Designing a nanobody against an iron-molybdenum cofactor-binding protein

The nanobody covers a patch of strand, helix and loop on an iron-molybdenum cofactor-binding protein from Deferribacterales. Hydrophobic side chains lie there among charged residues and exposed backbone.

Target sequence: MKIAIPLDYNKRISDHFGHSQYFLVAEFVDNQVKNKNIFDAPDHQFGSYPMWLISQNIDVLICKGIGHKAVEILNNKGVKVITGVESADPDEALDKFVKGEVTSTGAFCEGGSSCH

Starting nanobody: QVQLQESGGGLVQAGDSLRLSCTTSGSLSSFDPVGWFRQAPGEEREFGASIAITGYTKYADSVKGRFTISRDNAKNTVYLQMNSLKAEDTAVYYCAAFGFGRPPTPELAEYWGQGTQVTVSS

All structures and binding effects here come from computation, not measurement. Residues are numbered sequentially along each chain, not by an antibody scheme. Each design is made from, and compared with, the best one so far, called the template.

1. Problem: In the binder, I53 of CDR2 rests on target M1, and F100 of CDR3 lies against target K80, I82 and F97. Which bin fits I53→M with F100→W: stronger binder, weaker binder, or no change? Solution: Weaker binder, by prediction. The nanobody cannot be placed reliably, so contacts offer no explanation, and either substitution could be responsible.

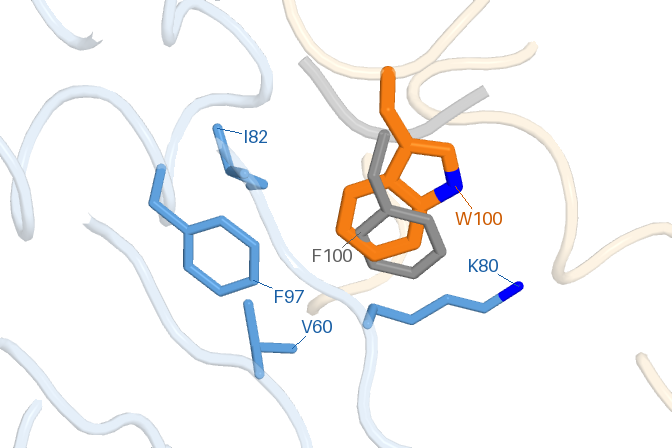
Binder F100→W beside target V60, K80, I82 and F97, with the old side chain gray, the new one orange and target residues blue. Each close-up shows one of several predicted models, with close polar atoms joined by dashes; the text goes by what most predictions agree on, which may be fewer bonds.

2. Problem: Binder T54 in CDR2 touches target F28, F97 and V98 and hydrogen-bonds to the V98 backbone. If we make T54→L, do we lose affinity? Solution: No, we gain predicted affinity, and this becomes the template. Leucine gives up that bond but keeps those neighbours, reaches target M1, D30 and N31, and forms a backbone-to-backbone hydrogen bond with N31. Binder I53 also picks up target F97. The larger nonpolar side chain probably fills this hydrophobic patch more fully.

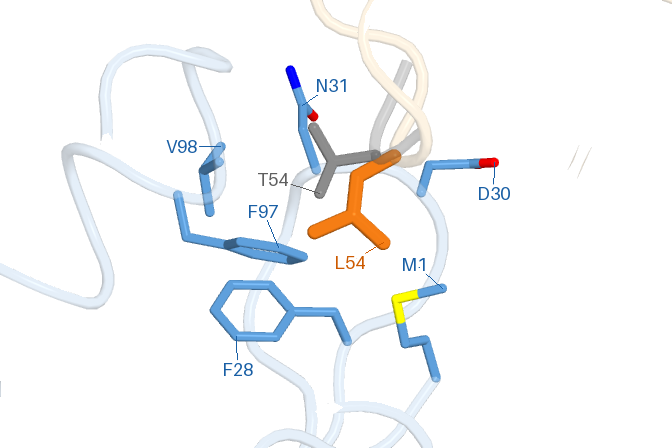
Binder T54→L among target M1, F28, D30, N31, F97 and V98.

3. Problem: Binder S29 in CDR1 has no lasting contact with the target, and binder R102 in CDR3 only grazes target V102. Does S29→T with R102→K do anything to binding at all? Solution: Yes, it weakens predicted binding, and the template stays. Threonine is no more engaged than serine, and lysine still just brushes target V102, so the contacts do not explain the loss.

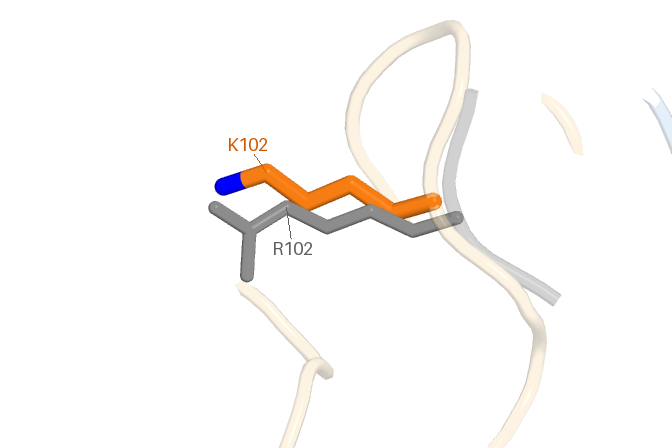
Binder R102→K, with no target residue near enough to draw.

4. Problem: Binder S29 makes no steady contact, while binder L54 covers the patch around target F28, F97 and V98. So if I introduce S29→A and L54→T, does binding go down? Solution: Yes, it is predicted to drop. Threonine regains its bond to the target V98 backbone but loses target M1, D30 and N31, and the alanine finds no partner. This mirrors design 2, making the reversal at 54 the likely cause.

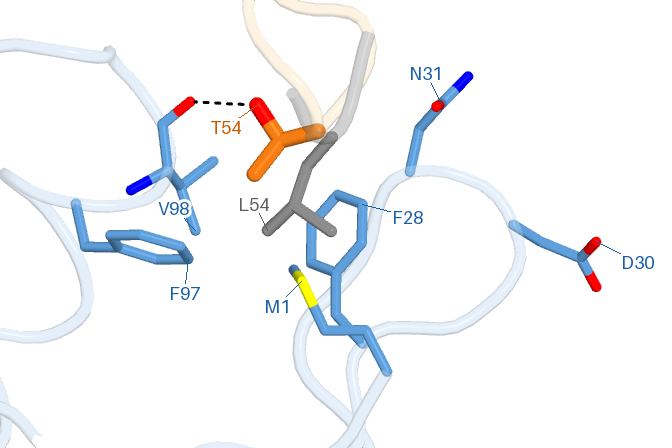
Binder L54→T among target M1, F28, D30, N31, F97 and V98.

5. Problem: Binder I53 touches target M1 and F97, and binder F100 meets target K80, I82 and F97. Where does I53→L with F100→L belong: stronger binder, weaker binder, or no change? Solution: A much weaker binder, as modelled, with no dependable binding position. Both sites remain hydrophobic, which suggests that shape matters too, although this pair cannot show at which site.

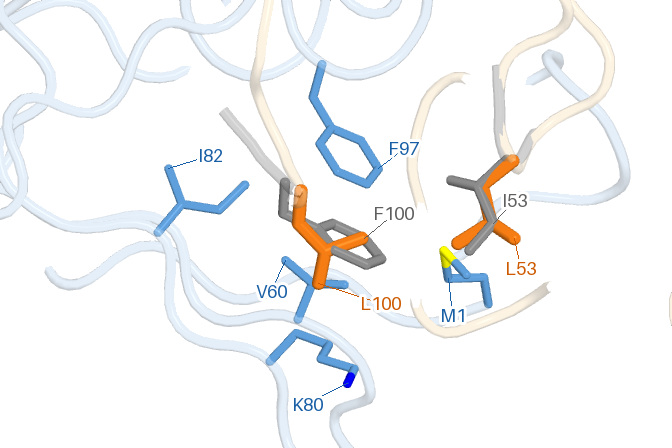
Binder I53→L and F100→L, laid onto the template's pose, near target M1, V60, K80, I82 and F97.

6. Problem: The ring of binder F100 sits against target K80, I82 and F97. If we make F100→M alone, do we lose affinity? Solution: Yes, predicted affinity falls steeply, and no convincing complex emerges. A flexible methionine probably cannot replace the broad, rigid face that phenylalanine offers these side chains.

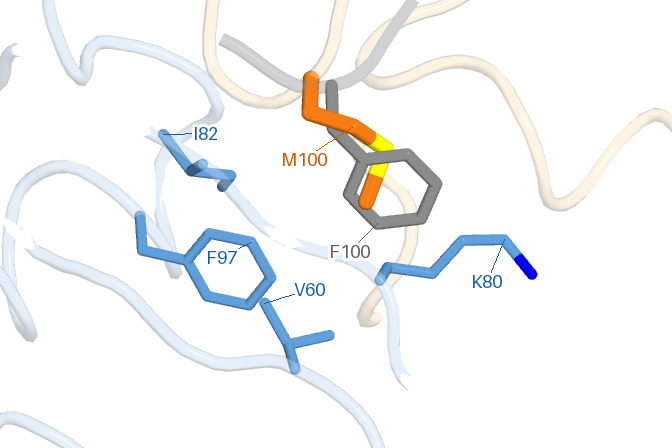
Binder F100→M beside target V60, K80, I82 and F97.

7. Problem: Binder I53 spans target M1 and F97. Does I53→L on its own do anything to binding at all? Solution: Yes, it greatly weakens computed binding. Leucine keeps target M1 but loses F97. The two side chains are the same size, but isoleucine branches at the beta carbon, next to the backbone, and that shape may fit this spot better.

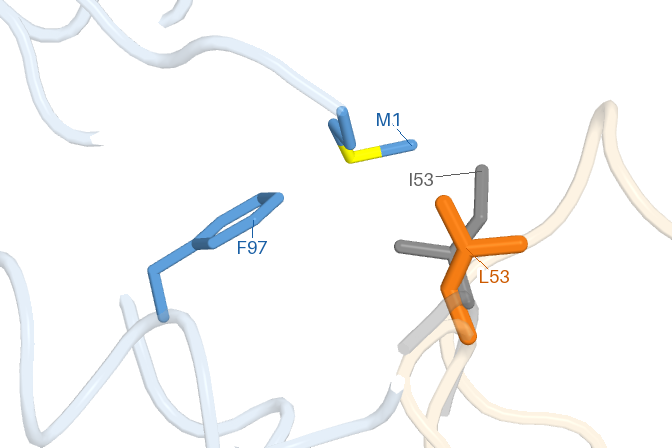
Binder I53→L beside target M1 and F97.

8. Problem: Binder F100 leans on target K80, I82 and F97, and binder G101 shares a backbone hydrogen bond with target S104. So if I introduce F100→D and G101→N, does binding go down? Solution: Yes, it drops sharply in the prediction, and the nanobody's placement becomes uncertain. Burying aspartate against hydrophobic residues is generally costly, and replacing glycine may strain the loop, but the two effects are not separated here.

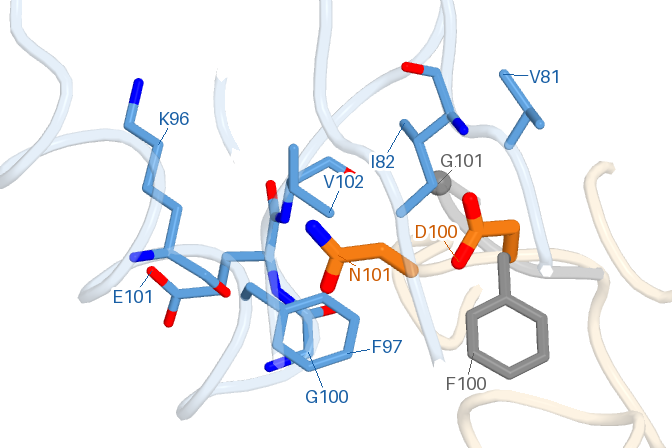
Binder F100→D and G101→N, laid onto the template's pose, near target residues including V81, I82, F97 and V102.

9. Problem: Binder Y56 in CDR2 lies along target K99. How would you sort Y56→D: stronger binder, weaker binder, or no change? Solution: A much weaker binder is predicted, with no trustworthy arrangement of the two proteins. Aspartate could in principle pair with lysine, but the tyrosine ring may be more useful as a surface for lysine's long hydrocarbon stem.

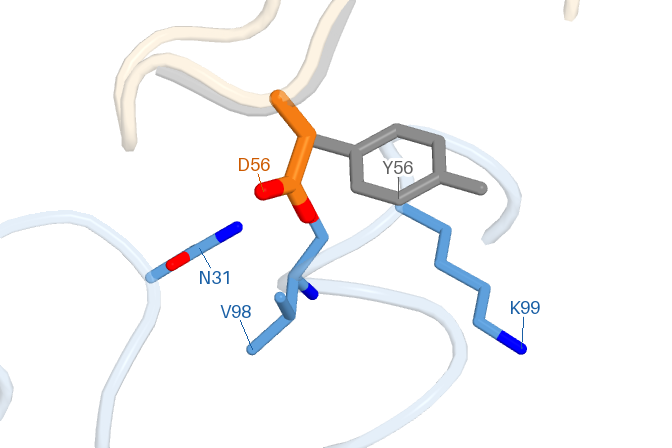
Binder Y56→D, laid onto the template's pose, near target N31, V98 and K99.

10. Problem: Binder S30 in CDR1 only brushes target K80, while binder L54 nestles among target M1, F28, F97 and their neighbours. If we make S30→I and L54→F, do we lose affinity? Solution: Yes, expected affinity falls a long way, and the complex is too uncertain to read contacts from. Phenylalanine may overfill the space that suits leucine, though the isoleucine could also be at fault.

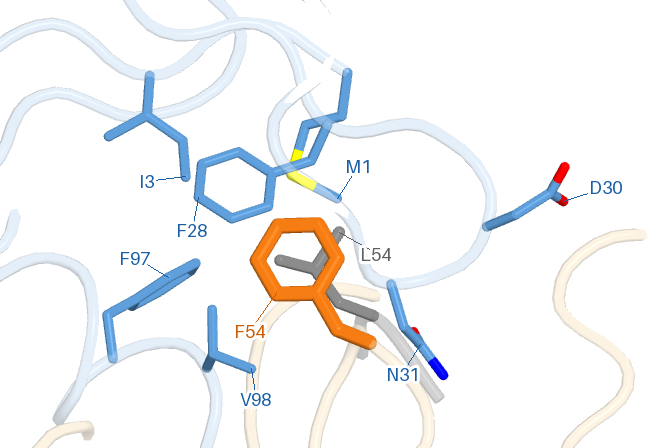
Binder L54→F among target M1, I3, F28, D30, N31, F97 and V98.

11. Problem: Binder D32 in CDR1 scarcely reaches target F97, and binder I53 rests on target M1 and F97. Does D32→Q with I53→V do anything to binding at all? Solution: Yes, it strengthens predicted binding, and both substitutions enter the template. Glutamine hydrogen-bonds to the target F97 backbone and lies against target G100, while valine keeps both of isoleucine's partners. Glutamine's longer reach and donor amide plausibly help, and valine preserves beta branching, but neither is tested alone.

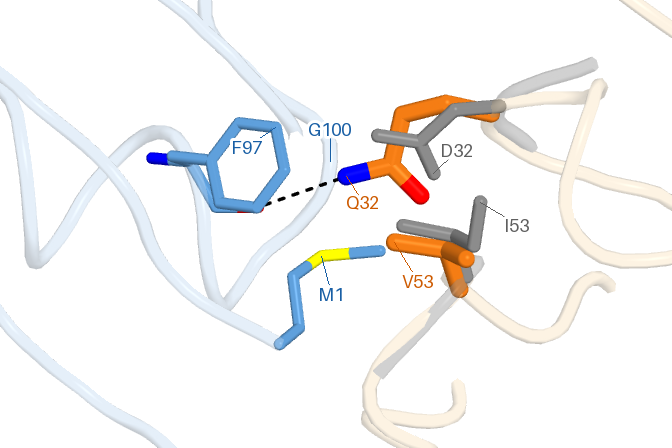
Binder D32→Q and I53→V beside target M1, F97 and G100.

12. Problem: In binder CDR1, S30 grazes target K80 and P33 has no regular target partner. So if I introduce S30→D and P33→A, does binding go down? Solution: No, predicted binding goes up greatly, and this is the new template. The aspartate settles against target K80 in a salt bridge, while the alanine makes no steady contact. Binder Q32 trades its bond to the target F97 backbone for bonds to the backbones of target G100 and V102, and also rests on V102. Binder K58 loses a bond to the target K99 backbone and its packing against target E101, though that salt bridge remains. Charge pairing and a loop freed from proline may both contribute.

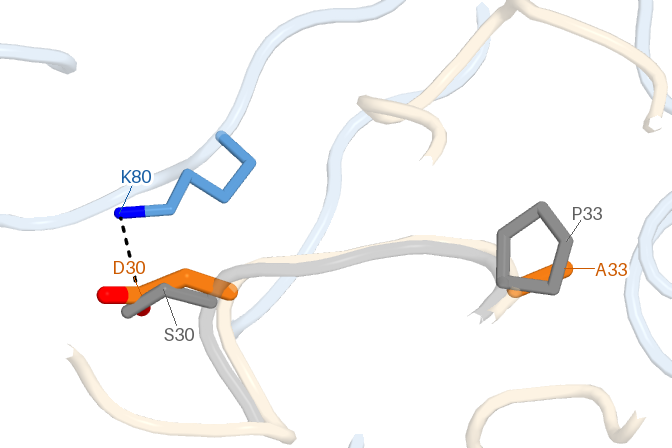
Binder S30→D and P33→A, shown with target K80.

13. Problem: Binder L54 occupies the patch around target F28 and F97, with target D30 at its edge, and binder P103 in CDR3 sits on target V102 and T103. Which bin takes L54→R with P103→L: stronger binder, weaker binder, or no change? Solution: A far weaker binder by computation, lacking a well-defined position. Arginine may bring charge into too hydrophobic a place, despite the nearby aspartate, and losing proline may loosen CDR3. Either could account for the result.

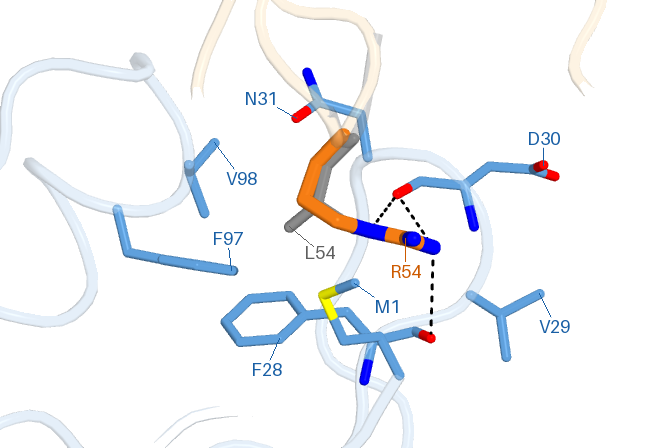
Binder L54→R among target M1, F28, V29, D30, N31, F97 and V98.

14. Problem: Binder A52 in CDR2 lightly touches target V98, K99 and G100. If we make A52→F, do we lose affinity? Solution: Yes, modelled affinity falls heavily. The ring presses on target K99 and G100, and binder K58 regains its bond to the K99 backbone. However, binder Q32 loses its hold on target G100 and its bond to the target V102 backbone. The added bulk seems to displace interactions worth more than those it creates.

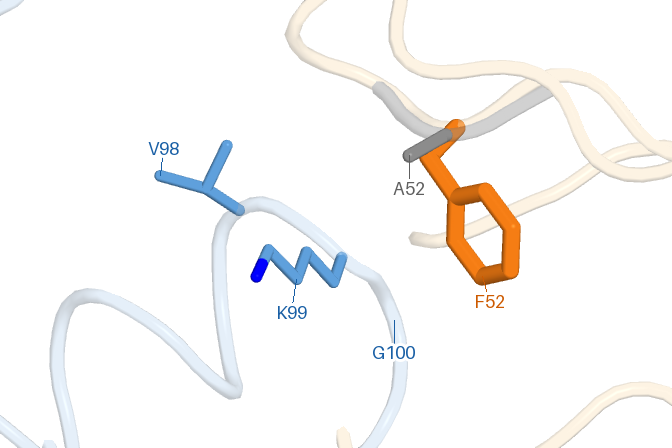
Binder A52→F beside target V98, K99 and G100.

15. Problem: Binder G101 bonds to target S104, backbone to backbone. Does G101→I do anything to binding at all? Solution: Yes, it weakens predicted binding severely. The bond disappears, and isoleucine merely skims target V81, S104, T105 and G106. Binder P103 comes away from target V102 and T103. Elsewhere, binder Q32 shifts a backbone bond from target G100 to E101, and binder A52 meets target K99. Glycine probably allows a close approach that a bulky side chain prevents.

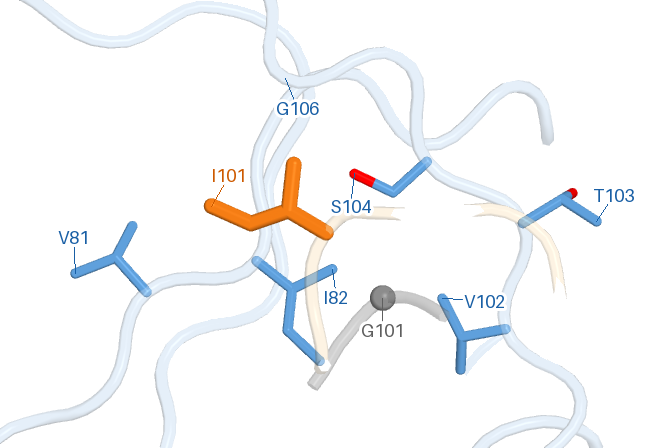
Binder G101→I near target V81, I82, V102, T103, S104 and G106.

16. Problem: In the template, binder F100 contacts target V60, K80, I82 and F97, and binder G101 bonds to target S104. So if I introduce F100→T and G101→L, does binding go down? Solution: Yes, a large drop is predicted, and no reliable complex is found. The ring and the glycine are lost together, and designs 6 and 15 suggest that each loss could hurt.

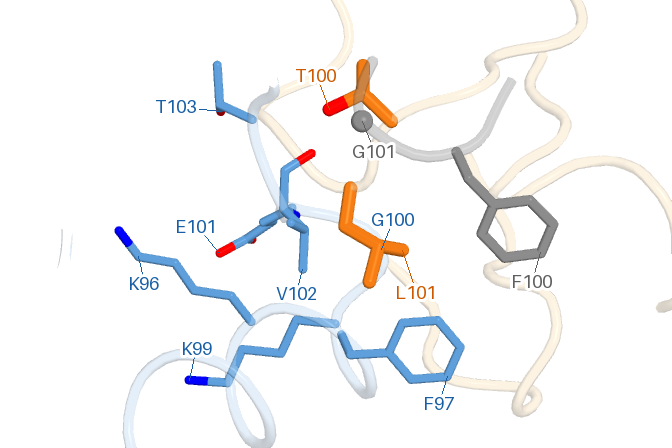
Binder F100→T and G101→L, laid onto the template's pose, near target residues including F97, E101, V102 and T103.

The best overall is design 12, which carries S30→D, D32→Q, P33→A, I53→V and T54→L. It is predicted to bind far better than the starting nanobody, and its interface is modelled with confidence.

Final nanobody: QVQLQESGGGLVQAGDSLRLSCTTSGSLSDFQAVGWFRQAPGEEREFGASIAVLGYTKYADSVKGRFTISRDNAKNTVYLQMNSLKAEDTAVYYCAAFGFGRPPTPELAEYWGQGTQVTVSS

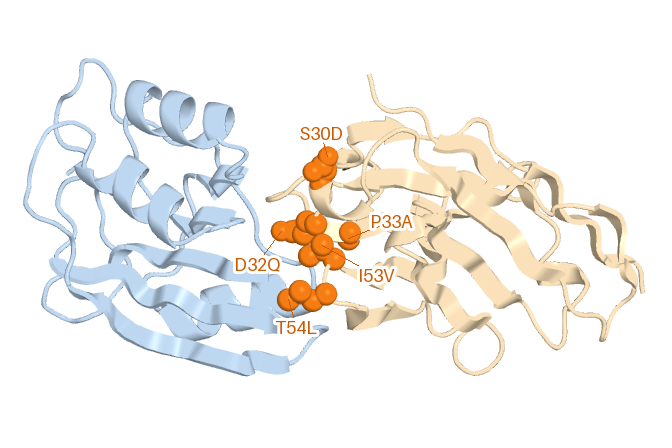
The whole final complex, with the target pale blue, the binder pale orange and the side chains that differ from the start as orange spheres.

What does this target want from a binder? The predictions favor a closely fitted hydrophobic core around target F97. The binder supplies it with a beta-branched valine or isoleucine at 53, a leucine at 54 reaching target M1, F28 and V98, and a phenylalanine at 100 against target V60, K80 and I82.

Around that core they favor binder D30 paired with target K80, and binder Q32 bonded to the backbone of target G100 and V102, alongside alanine at 33, though each of these arrives as half of a double substitution. They also favor keeping binder Y56 on target K99, glycine at 101 for the bond to target S104, and a small residue at 52. Binder K58 and P103 complete the modelled interface, but neither is varied alone.

The predictions argue against bulk at binder 52 or 101, leucine at 53, aspartate at 56 and giving up the phenylalanine at 100. Less certainly, they argue against an aromatic or charged residue at 54.